Researcher: The target is the bacterial ribosomal silencing factor RsfS: MTKSDLQIEHQSNPPTDNVNRPFDSKELAFIIADAADDRKGTDIKILDVSELSYLADYFVIITGFSVPQLRAISVSIEGKVNDQMGIEPMRVEGKGEGNWILHDYGDVIAHILLPEAREYYGLEAFWGRATTIDNHEWMSDNEQ

The starting binder is an 87-residue minibinder: SLEEIIEKALDKSMKEIAKKYKVKPSEENYSLNVVLLLFEAMELAMKEVLKSVEDEKERKEIKDFFRKYRTKNWDDLKEKFIKYIKQ

Co-folded model of the target and the binder:
Amino acid sequence: MTKSDLQIEHQSNPPTDNVNRPFDSKELAFIIADAADDRKGTDIKILDVSELSYLADYFVIITGFSVPQLRAISVSIEGKVNDQMGIEPMRVEGKGEGNWILHDYGDVIAHILLPEAREYYGLEAFWGRATTIDNHEWMSDNEQ
Amino acid sequence: SLEEIIEKALDKSMKEIAKKYKVKPSEENYSLNVVLLLFEAMELAMKEVLKSVEDEKERKEIKDFFRKYRTKNWDDLKEKFIKYIKQ
Repeated sequence: MTKSDLQIEHQSNPPTDNVNRPFDSKELAFIIADAADDRKGTDIKILDVSELSYLADYFVIITGFSVPQLRAISVSIEGKVNDQMGIEPMRVEGKGEGNWILHDYGDVIAHILLPEAREYYGLEAFWGRATTIDNHEWMSDNEQ
Repeated sequence: SLEEIIEKALDKSMKEIAKKYKVKPSEENYSLNVVLLLFEAMELAMKEVLKSVEDEKERKEIKDFFRKYRTKNWDDLKEKFIKYIKQ
């Protein structure tokens, strides 16, 4: 009732065409952070890299404390993003047994890492000139 | 073509990064390190591709094209980069 259940129990939402539904990459980053928080992801950081990176506009960096928790966070992100914006990740890397999972949405890239991997690679320090978005902004939708 | 220009720049940057950092398969977190270095190679390639493009709309269109290109071709790019690492 374990892996069989997981495969049988959930059918992914039908793929949606991201080309037909423009999305705000900041809104996407906020939904990702919120979905990670739903599964007790910690030390969640949103980095605005739009002036520093050609890969993406935002990086979302999330800590989980076990491989099963990384996967739970990953599933939560995919589900909530699809539910609220109708889009799916273009790629997911590391889903097997890694000490990290990466969700590539094009304009937003999410990294879900065990603490040791996060500390070793120092993604925040590497992108240190990026603006870090305060947690209160993604909880309050940056309204003025 | 834009695809050929991007492909050439990316191939060059992947070779440069692979030679510079000399990542070994036996290293802890090798898989993550390969991905992060491939991202760095992509940043270098796009910096070169966009070097002489001044129009902001054209820059955005090229950036958007690259983002689709890199996700569509991820497995092939990663495999090629790993081959350069092993050289």

Where do they meet?

Modeller: Binder helices 2 and 3 cover a target loop bearing Ser53, Tyr54 and Leu55, beside the acidic Asp57, Asp104 and Asp107. The site extends across target strands carrying Met90, Arg91, Glu93, Trp100 and Leu102, out to Tyr121. All structures and effects on binding here are computed predictions, not measurements.

Researcher: In the binder, Leu32 rests on target Trp100 and Tyr121, Leu50 on target Tyr54, and Asp75 pairs with target Arg91. Does L32E/L50Y/D75T weaken or strengthen binding?

Modeller: It weakens predicted binding. Glu32 and Tyr50 keep their partners, but Thr75 loses the salt bridge. That loss, or placing a charge against aromatic rings, may be responsible.

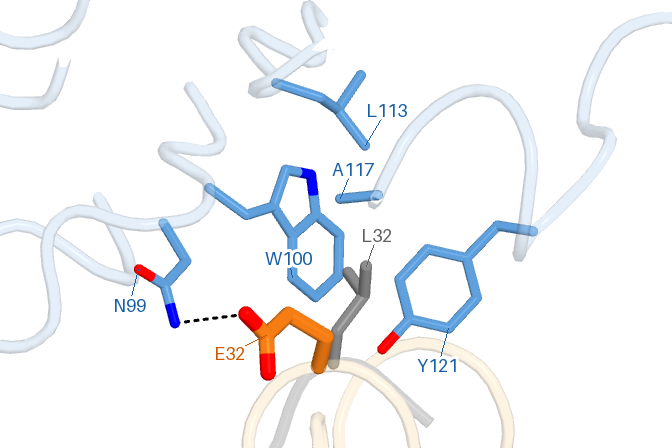
L32E near target Trp100 and Tyr121, with the old side chain gray, the new one orange and target residues blue. These views use one predicted model apiece and draw its polar contacts as dashes; a bond that most other predictions lack is treated as absent in the text.

Researcher: Binder Phe39, Met42 and Glu43 all touch target Leu55. Phe39 also meets target Leu102, and Glu43 hydrogen-bonds to target Ser53 and the Tyr54 backbone. Is the binder worse after F39V/M42R/E43Q?

Modeller: Yes, it is predicted to bind far worse. No reliable bound arrangement emerges, so contacts cannot tell us why.

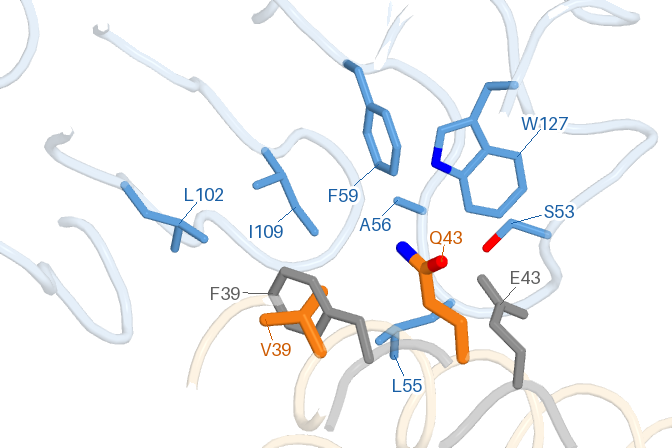
E43Q and F39V with target Ser53, Leu55 and Leu102.

Researcher: L50W enlarges a helix 2 side chain lying against target Tyr54. Would it outcompete the parent sequence, our best so far?

Modeller: Plausibly not; they are modelled as evenly matched. Trp50 still meets target Tyr54, and binder Lys63 gains a salt bridge to target Asp57, without evident benefit.

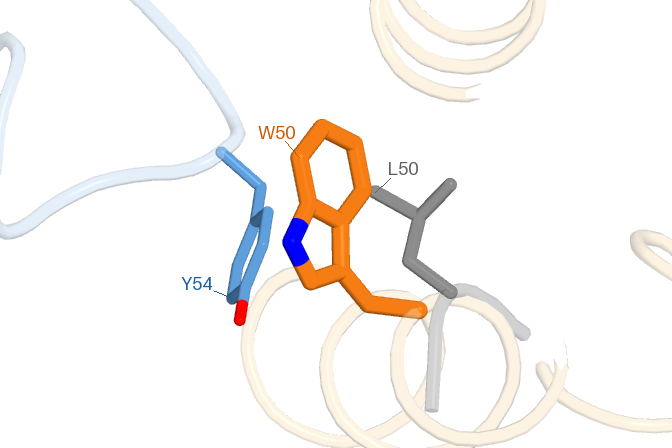
L50W beside target Tyr54.

Researcher: Binder Phe66, on helix 3, leans on target Leu55. Is F66I an upgrade?

Modeller: No, more of a predicted sidegrade. Ile66 keeps that contact, suggesting a nonpolar side chain can serve here without a ring.

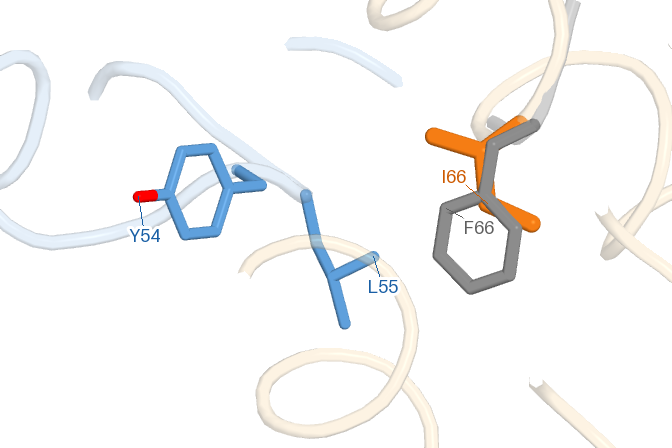
F66I with target Tyr54 and Leu55.

Researcher: Binder Lys47 touches target Tyr54. Binder Arg67 and Arg70 hydrogen-bond to the target backbone, the former pairing with target Asp57 and Asp107, the latter with Asp104. Does K47R/R67D/R70E hurt or help?

Modeller: It hurts, by prediction. Arg47 keeps its neighbour, but Asp67 has no lasting contact, and Glu70, though paired with target Arg91, sits near target Asp104. Presenting acids to an acidic patch is the likely cost.

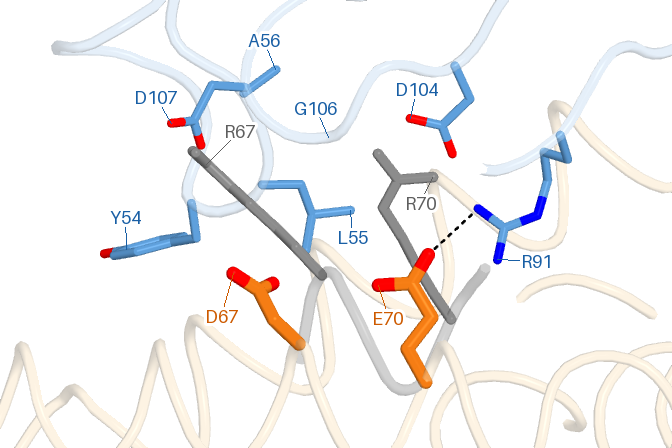
R67D and R70E with target Arg91, Asp104 and Asp107.

Researcher: Binder Ser52 lies in a loop with no persistent target contact. Should S52D go into affinity maturation?

Modeller: It is optional; computed binding seems unaffected, probably because Asp52 also stays clear of the target. The starting binder remains the parent sequence.

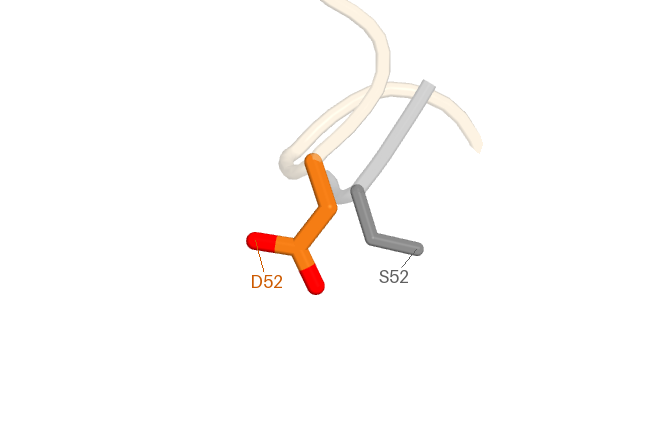
S52D, with no target residue near enough to draw.

Researcher: Binder Trp74, on helix 3, lies against target Arg91 and Glu93, hydrogen-bonding to the latter. Does W74F weaken or strengthen binding?

Modeller: It strengthens predicted binding and enters the parent sequence. Phe74 keeps only the contact with target Arg91. The smaller ring may fit more easily, but the contacts alone do not explain the gain.

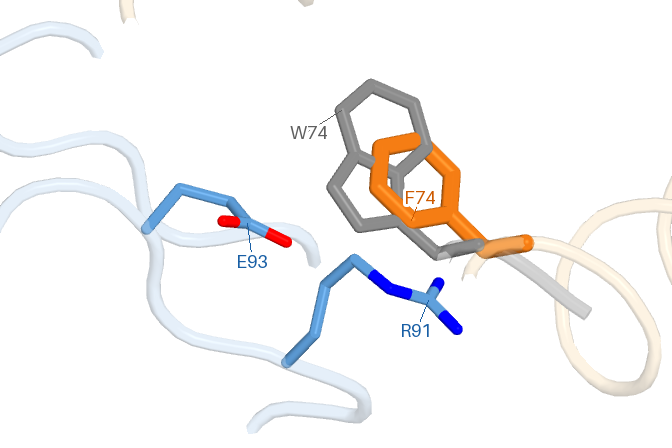
W74F beside target Arg91 and Glu93.

Researcher: F66Y adds a hydroxyl to the ring touching target Leu55. Is this a worse binder than the parent sequence?

Modeller: Yes, it is expected to bind worse. Tyr66 only grazes target Tyr54 and Leu55. Since isoleucine is tolerated, the hydroxyl's polarity or added length probably suits this spot poorly.

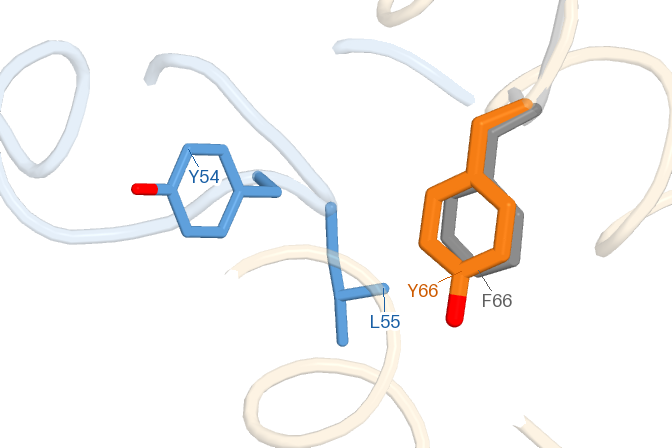
F66Y with target Tyr54 and Leu55.

Researcher: E43D shortens the binder acid that hydrogen-bonds to target Ser53 and the Tyr54 backbone. Would it outcompete the parent sequence?

Modeller: No, the prediction is that it would lose. Asp43 makes the same contacts, leaving the cause unclear. Glutamate's extra reach may allow better bond geometry.

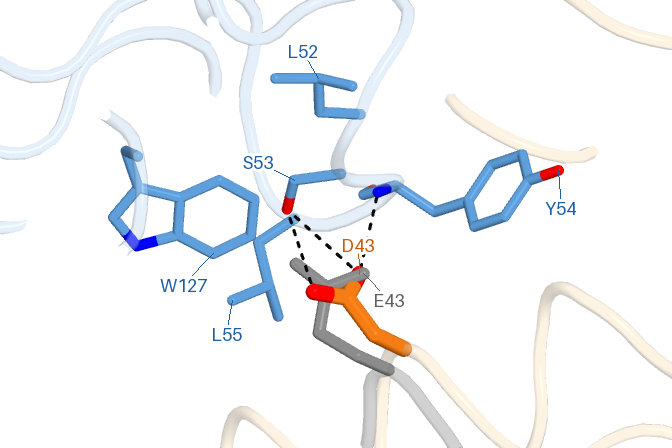
E43D with target Ser53, Tyr54 and Leu55.

Researcher: Binder Leu32, on helix 2, sits against target Trp100 and Tyr121. Is L32F an upgrade?

Modeller: No, it is modelled as a sidegrade. Phe32 keeps both and reaches target Leu113, so more nonpolar bulk here seems to add little.

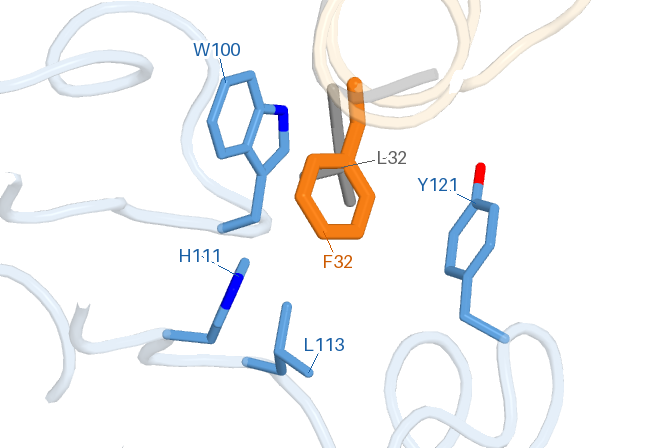
L32F among target Trp100, Leu113 and Tyr121.

Researcher: Binder Glu43 bonds to the target's Ser53 loop, while binder Thr71 and Phe74 touch target Met90 and Arg91 respectively. Say whether E43M/T71W/F74W hurts or helps.

Modeller: It hurts predicted binding greatly. Met43 reaches target Trp127 but loses the loop hydrogen bonds. Trp71 bonds to the backbone of target Met90, and Trp74 regains target Glu93. Losing glutamate and undoing W74F plausibly outweigh those additions.

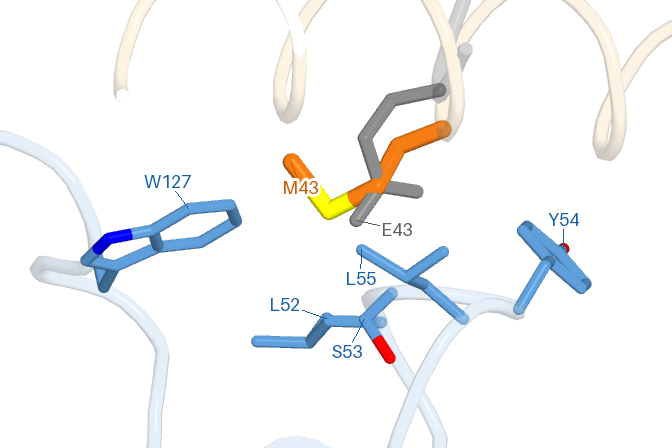
E43M with target Ser53, Leu55 and Trp127.

Researcher: Binder Arg67 bonds to the backbone of target Tyr54, Leu55 and Ala56, and pairs with target Asp57 and Asp107. Should R67E go into affinity maturation?

Modeller: No; it seems to undermine computed binding severely. Glu67 loses all of that and lies near the like-charged target Asp107. This lone substitution suggests the site needs arginine's positive charge and hydrogen-bond donors.

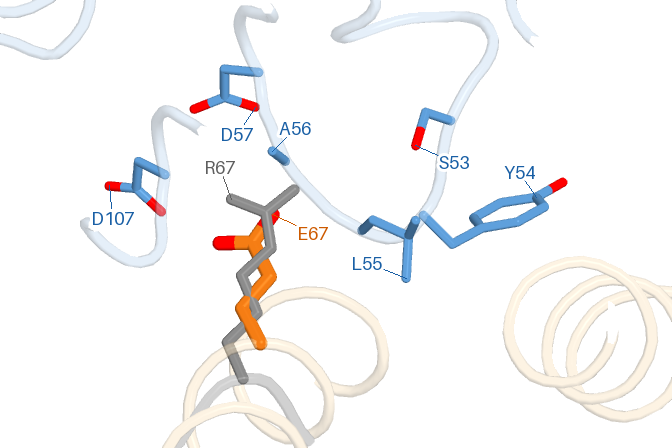
R67E with target Ala56, Asp57 and Asp107.

Researcher: Binder Asn29, in a loop, hydrogen-bonds to target Asn99, while binder Leu32 and Phe66 cover target Trp100 and Leu55 respectively. Does N29M/L32K/F66Y weaken or strengthen binding?

Modeller: It weakens predicted binding sharply. All the new side chains merely brush the target. F66Y is unfavourable alone, and losing the hydrogen bond and the packing against target Trp100 probably compounds it.

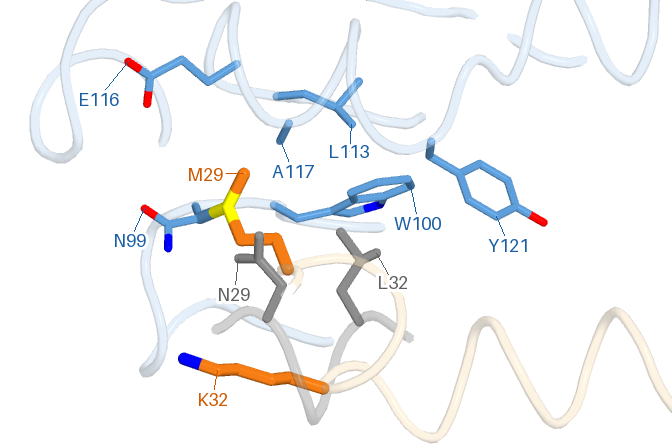
N29M and L32K with target Asn99, Trp100 and Tyr121.

Researcher: E43F/F66I/R70V replaces the binder's partners for target Ser53, Leu55 and Asp104, respectively. Is this design worse than the parent sequence?

Modeller: Yes, far worse in the prediction, with no trustworthy complex to inspect. F66I is tolerated alone, so suspicion falls on removing the polar groups of binder Glu43 and Arg70.

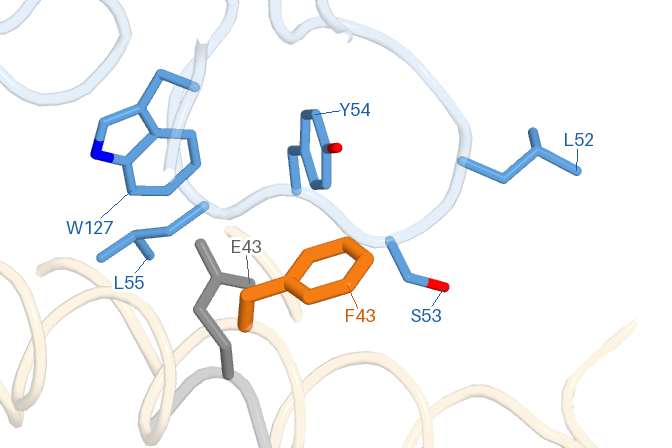
E43F with target Ser53, Tyr54 and Leu55.

Researcher: Binder Thr71, on helix 3, touches target Met90. Would T71R outcompete the parent sequence?

Modeller: Yes, it is predicted to, and it is carried forward with W74F. Arg71 keeps that contact, pairs with target Asp107 and bonds to the backbone of target Val19. A long, positive side chain plausibly suits the edge of the acidic patch.

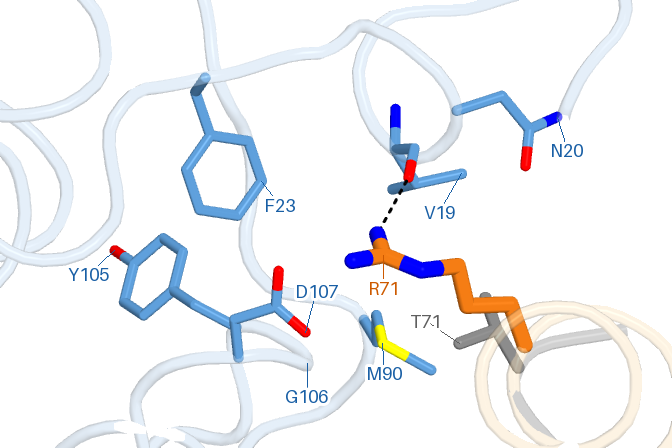
T71R with target Val19, Met90 and Asp107, the old binder overlaid on the new pose.

Researcher: Binder Phe39, on helix 2, now lies against target Leu55 and Ile109. Is F39H an upgrade?

Modeller: No, a computed sidegrade, so phenylalanine stays. His39 retains only target Leu55, but its flat ring may fill enough of the same space.

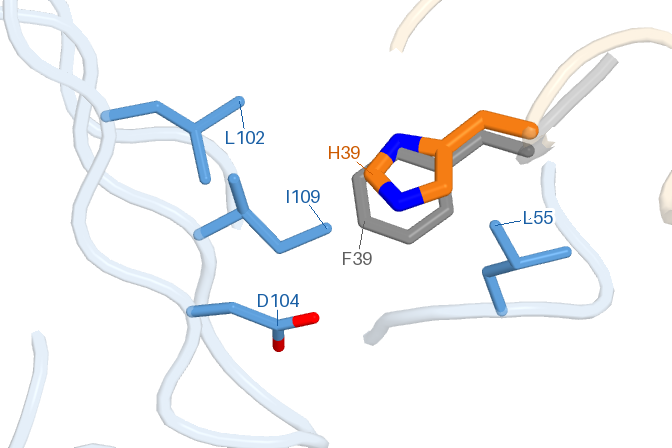
F39H with target Leu55, Leu102 and Ile109.

Researcher: Binder Met46, also on helix 2, rests on target Tyr54. Does M46G hurt or help?

Modeller: It hurts modelled binding. Gly46 scarcely reaches the tyrosine, and new contacts elsewhere do not compensate. Glycine removes nonpolar surface and may also loosen the helix.

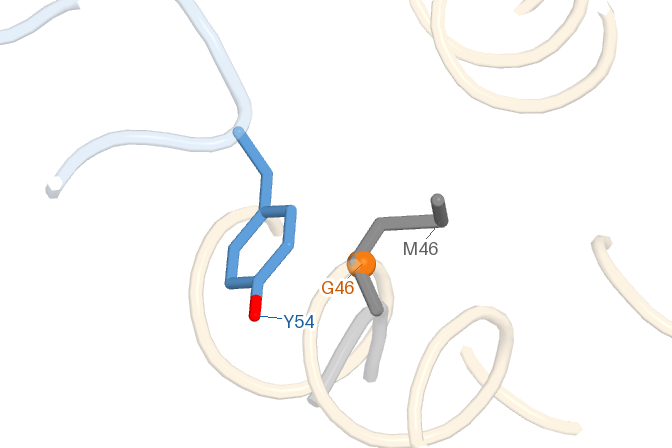
M46G beside target Tyr54.

Researcher: Binder Glu28, in a loop, now hydrogen-bonds to target Asn99. Binder Leu32 and Leu36 touch target Trp100, with Leu32 also meeting target Leu102. Should E28P/L32T/L36T go into affinity maturation?

Modeller: Yes; it seems to boost predicted binding, and this design becomes the parent sequence. Pro28 makes no lasting contact, but both threonines keep the packing, and Thr32 hydrogen-bonds to the backbone of target Gly94 and Trp100. Binder Asn29 and Asn33 also settle against that tryptophan. Smaller side chains may allow a closer fit, and proline may stiffen the loop, but no substitution can be credited alone.

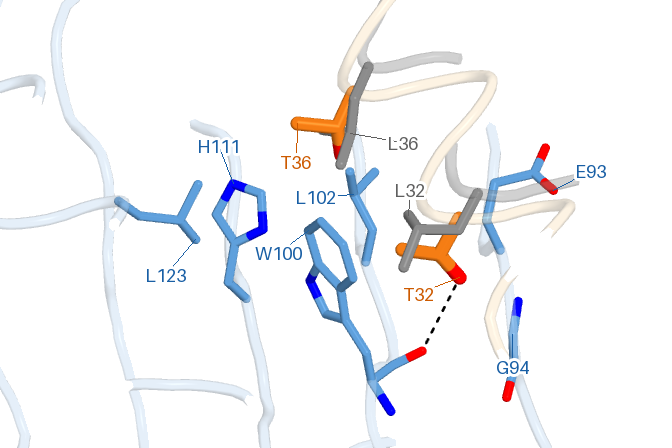
L32T and L36T with target Gly94, Trp100 and Leu102.

Researcher: Which design is best overall?

Modeller: The one carrying E28P/L32T/L36T/T71R/W74F. It is predicted to bind far better than the start, with a confidently modelled interface: SLEEIIEKALDKSMKEIAKKYKVKPSEPNYSTNVVTLLFEAMELAMKEVLKSVEDEKERKEIKDFFRKYRRKNFDDLKEKFIKYIKQ

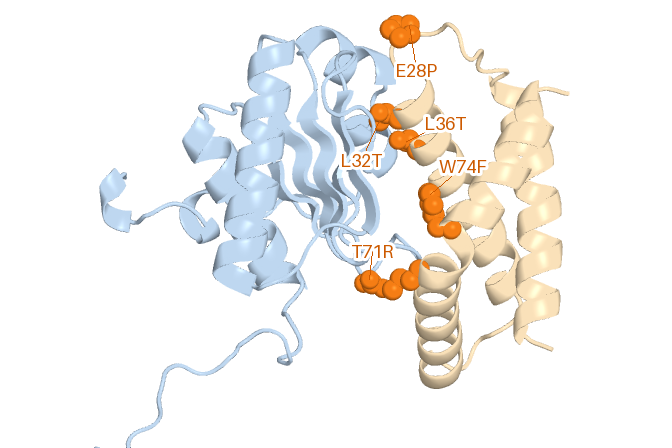
The whole final complex, target pale blue and binder pale orange, with side chains that differ from the start as orange spheres.

Researcher: What does this target want from a binder?

Modeller: The predictions favor nonpolar cover for target Tyr54 and Leu55, supplied by binder Phe39, Met42, Met46, Leu50 and Phe66. Histidine at 39, tryptophan at 50 and isoleucine at 66 are tolerated without gain. The same target loop takes hydrogen bonds from binder Glu43, whose length appears to matter, and from Arg67.

The target's acidic patch favors arginine at binder position 67 and probably 70, which is never changed alone. Arginine is also favored at 71, although in the final complex it retains only its packing against target Met90, so the reason is uncertain. At 74, phenylalanine is preferred to tryptophan against target Arg91. Around target Trp100, the predictions favor binder Pro28, Thr32 and Thr36 as a set, with Asn29 bonding to target Asn99.

In the binder, they argue against an acid at 67, shortening Glu43, tyrosine at 66 and glycine at 46. Less certainly, since the evidence comes from combined substitutions, they also disfavor a charge at 32 and nonpolar side chains at 43.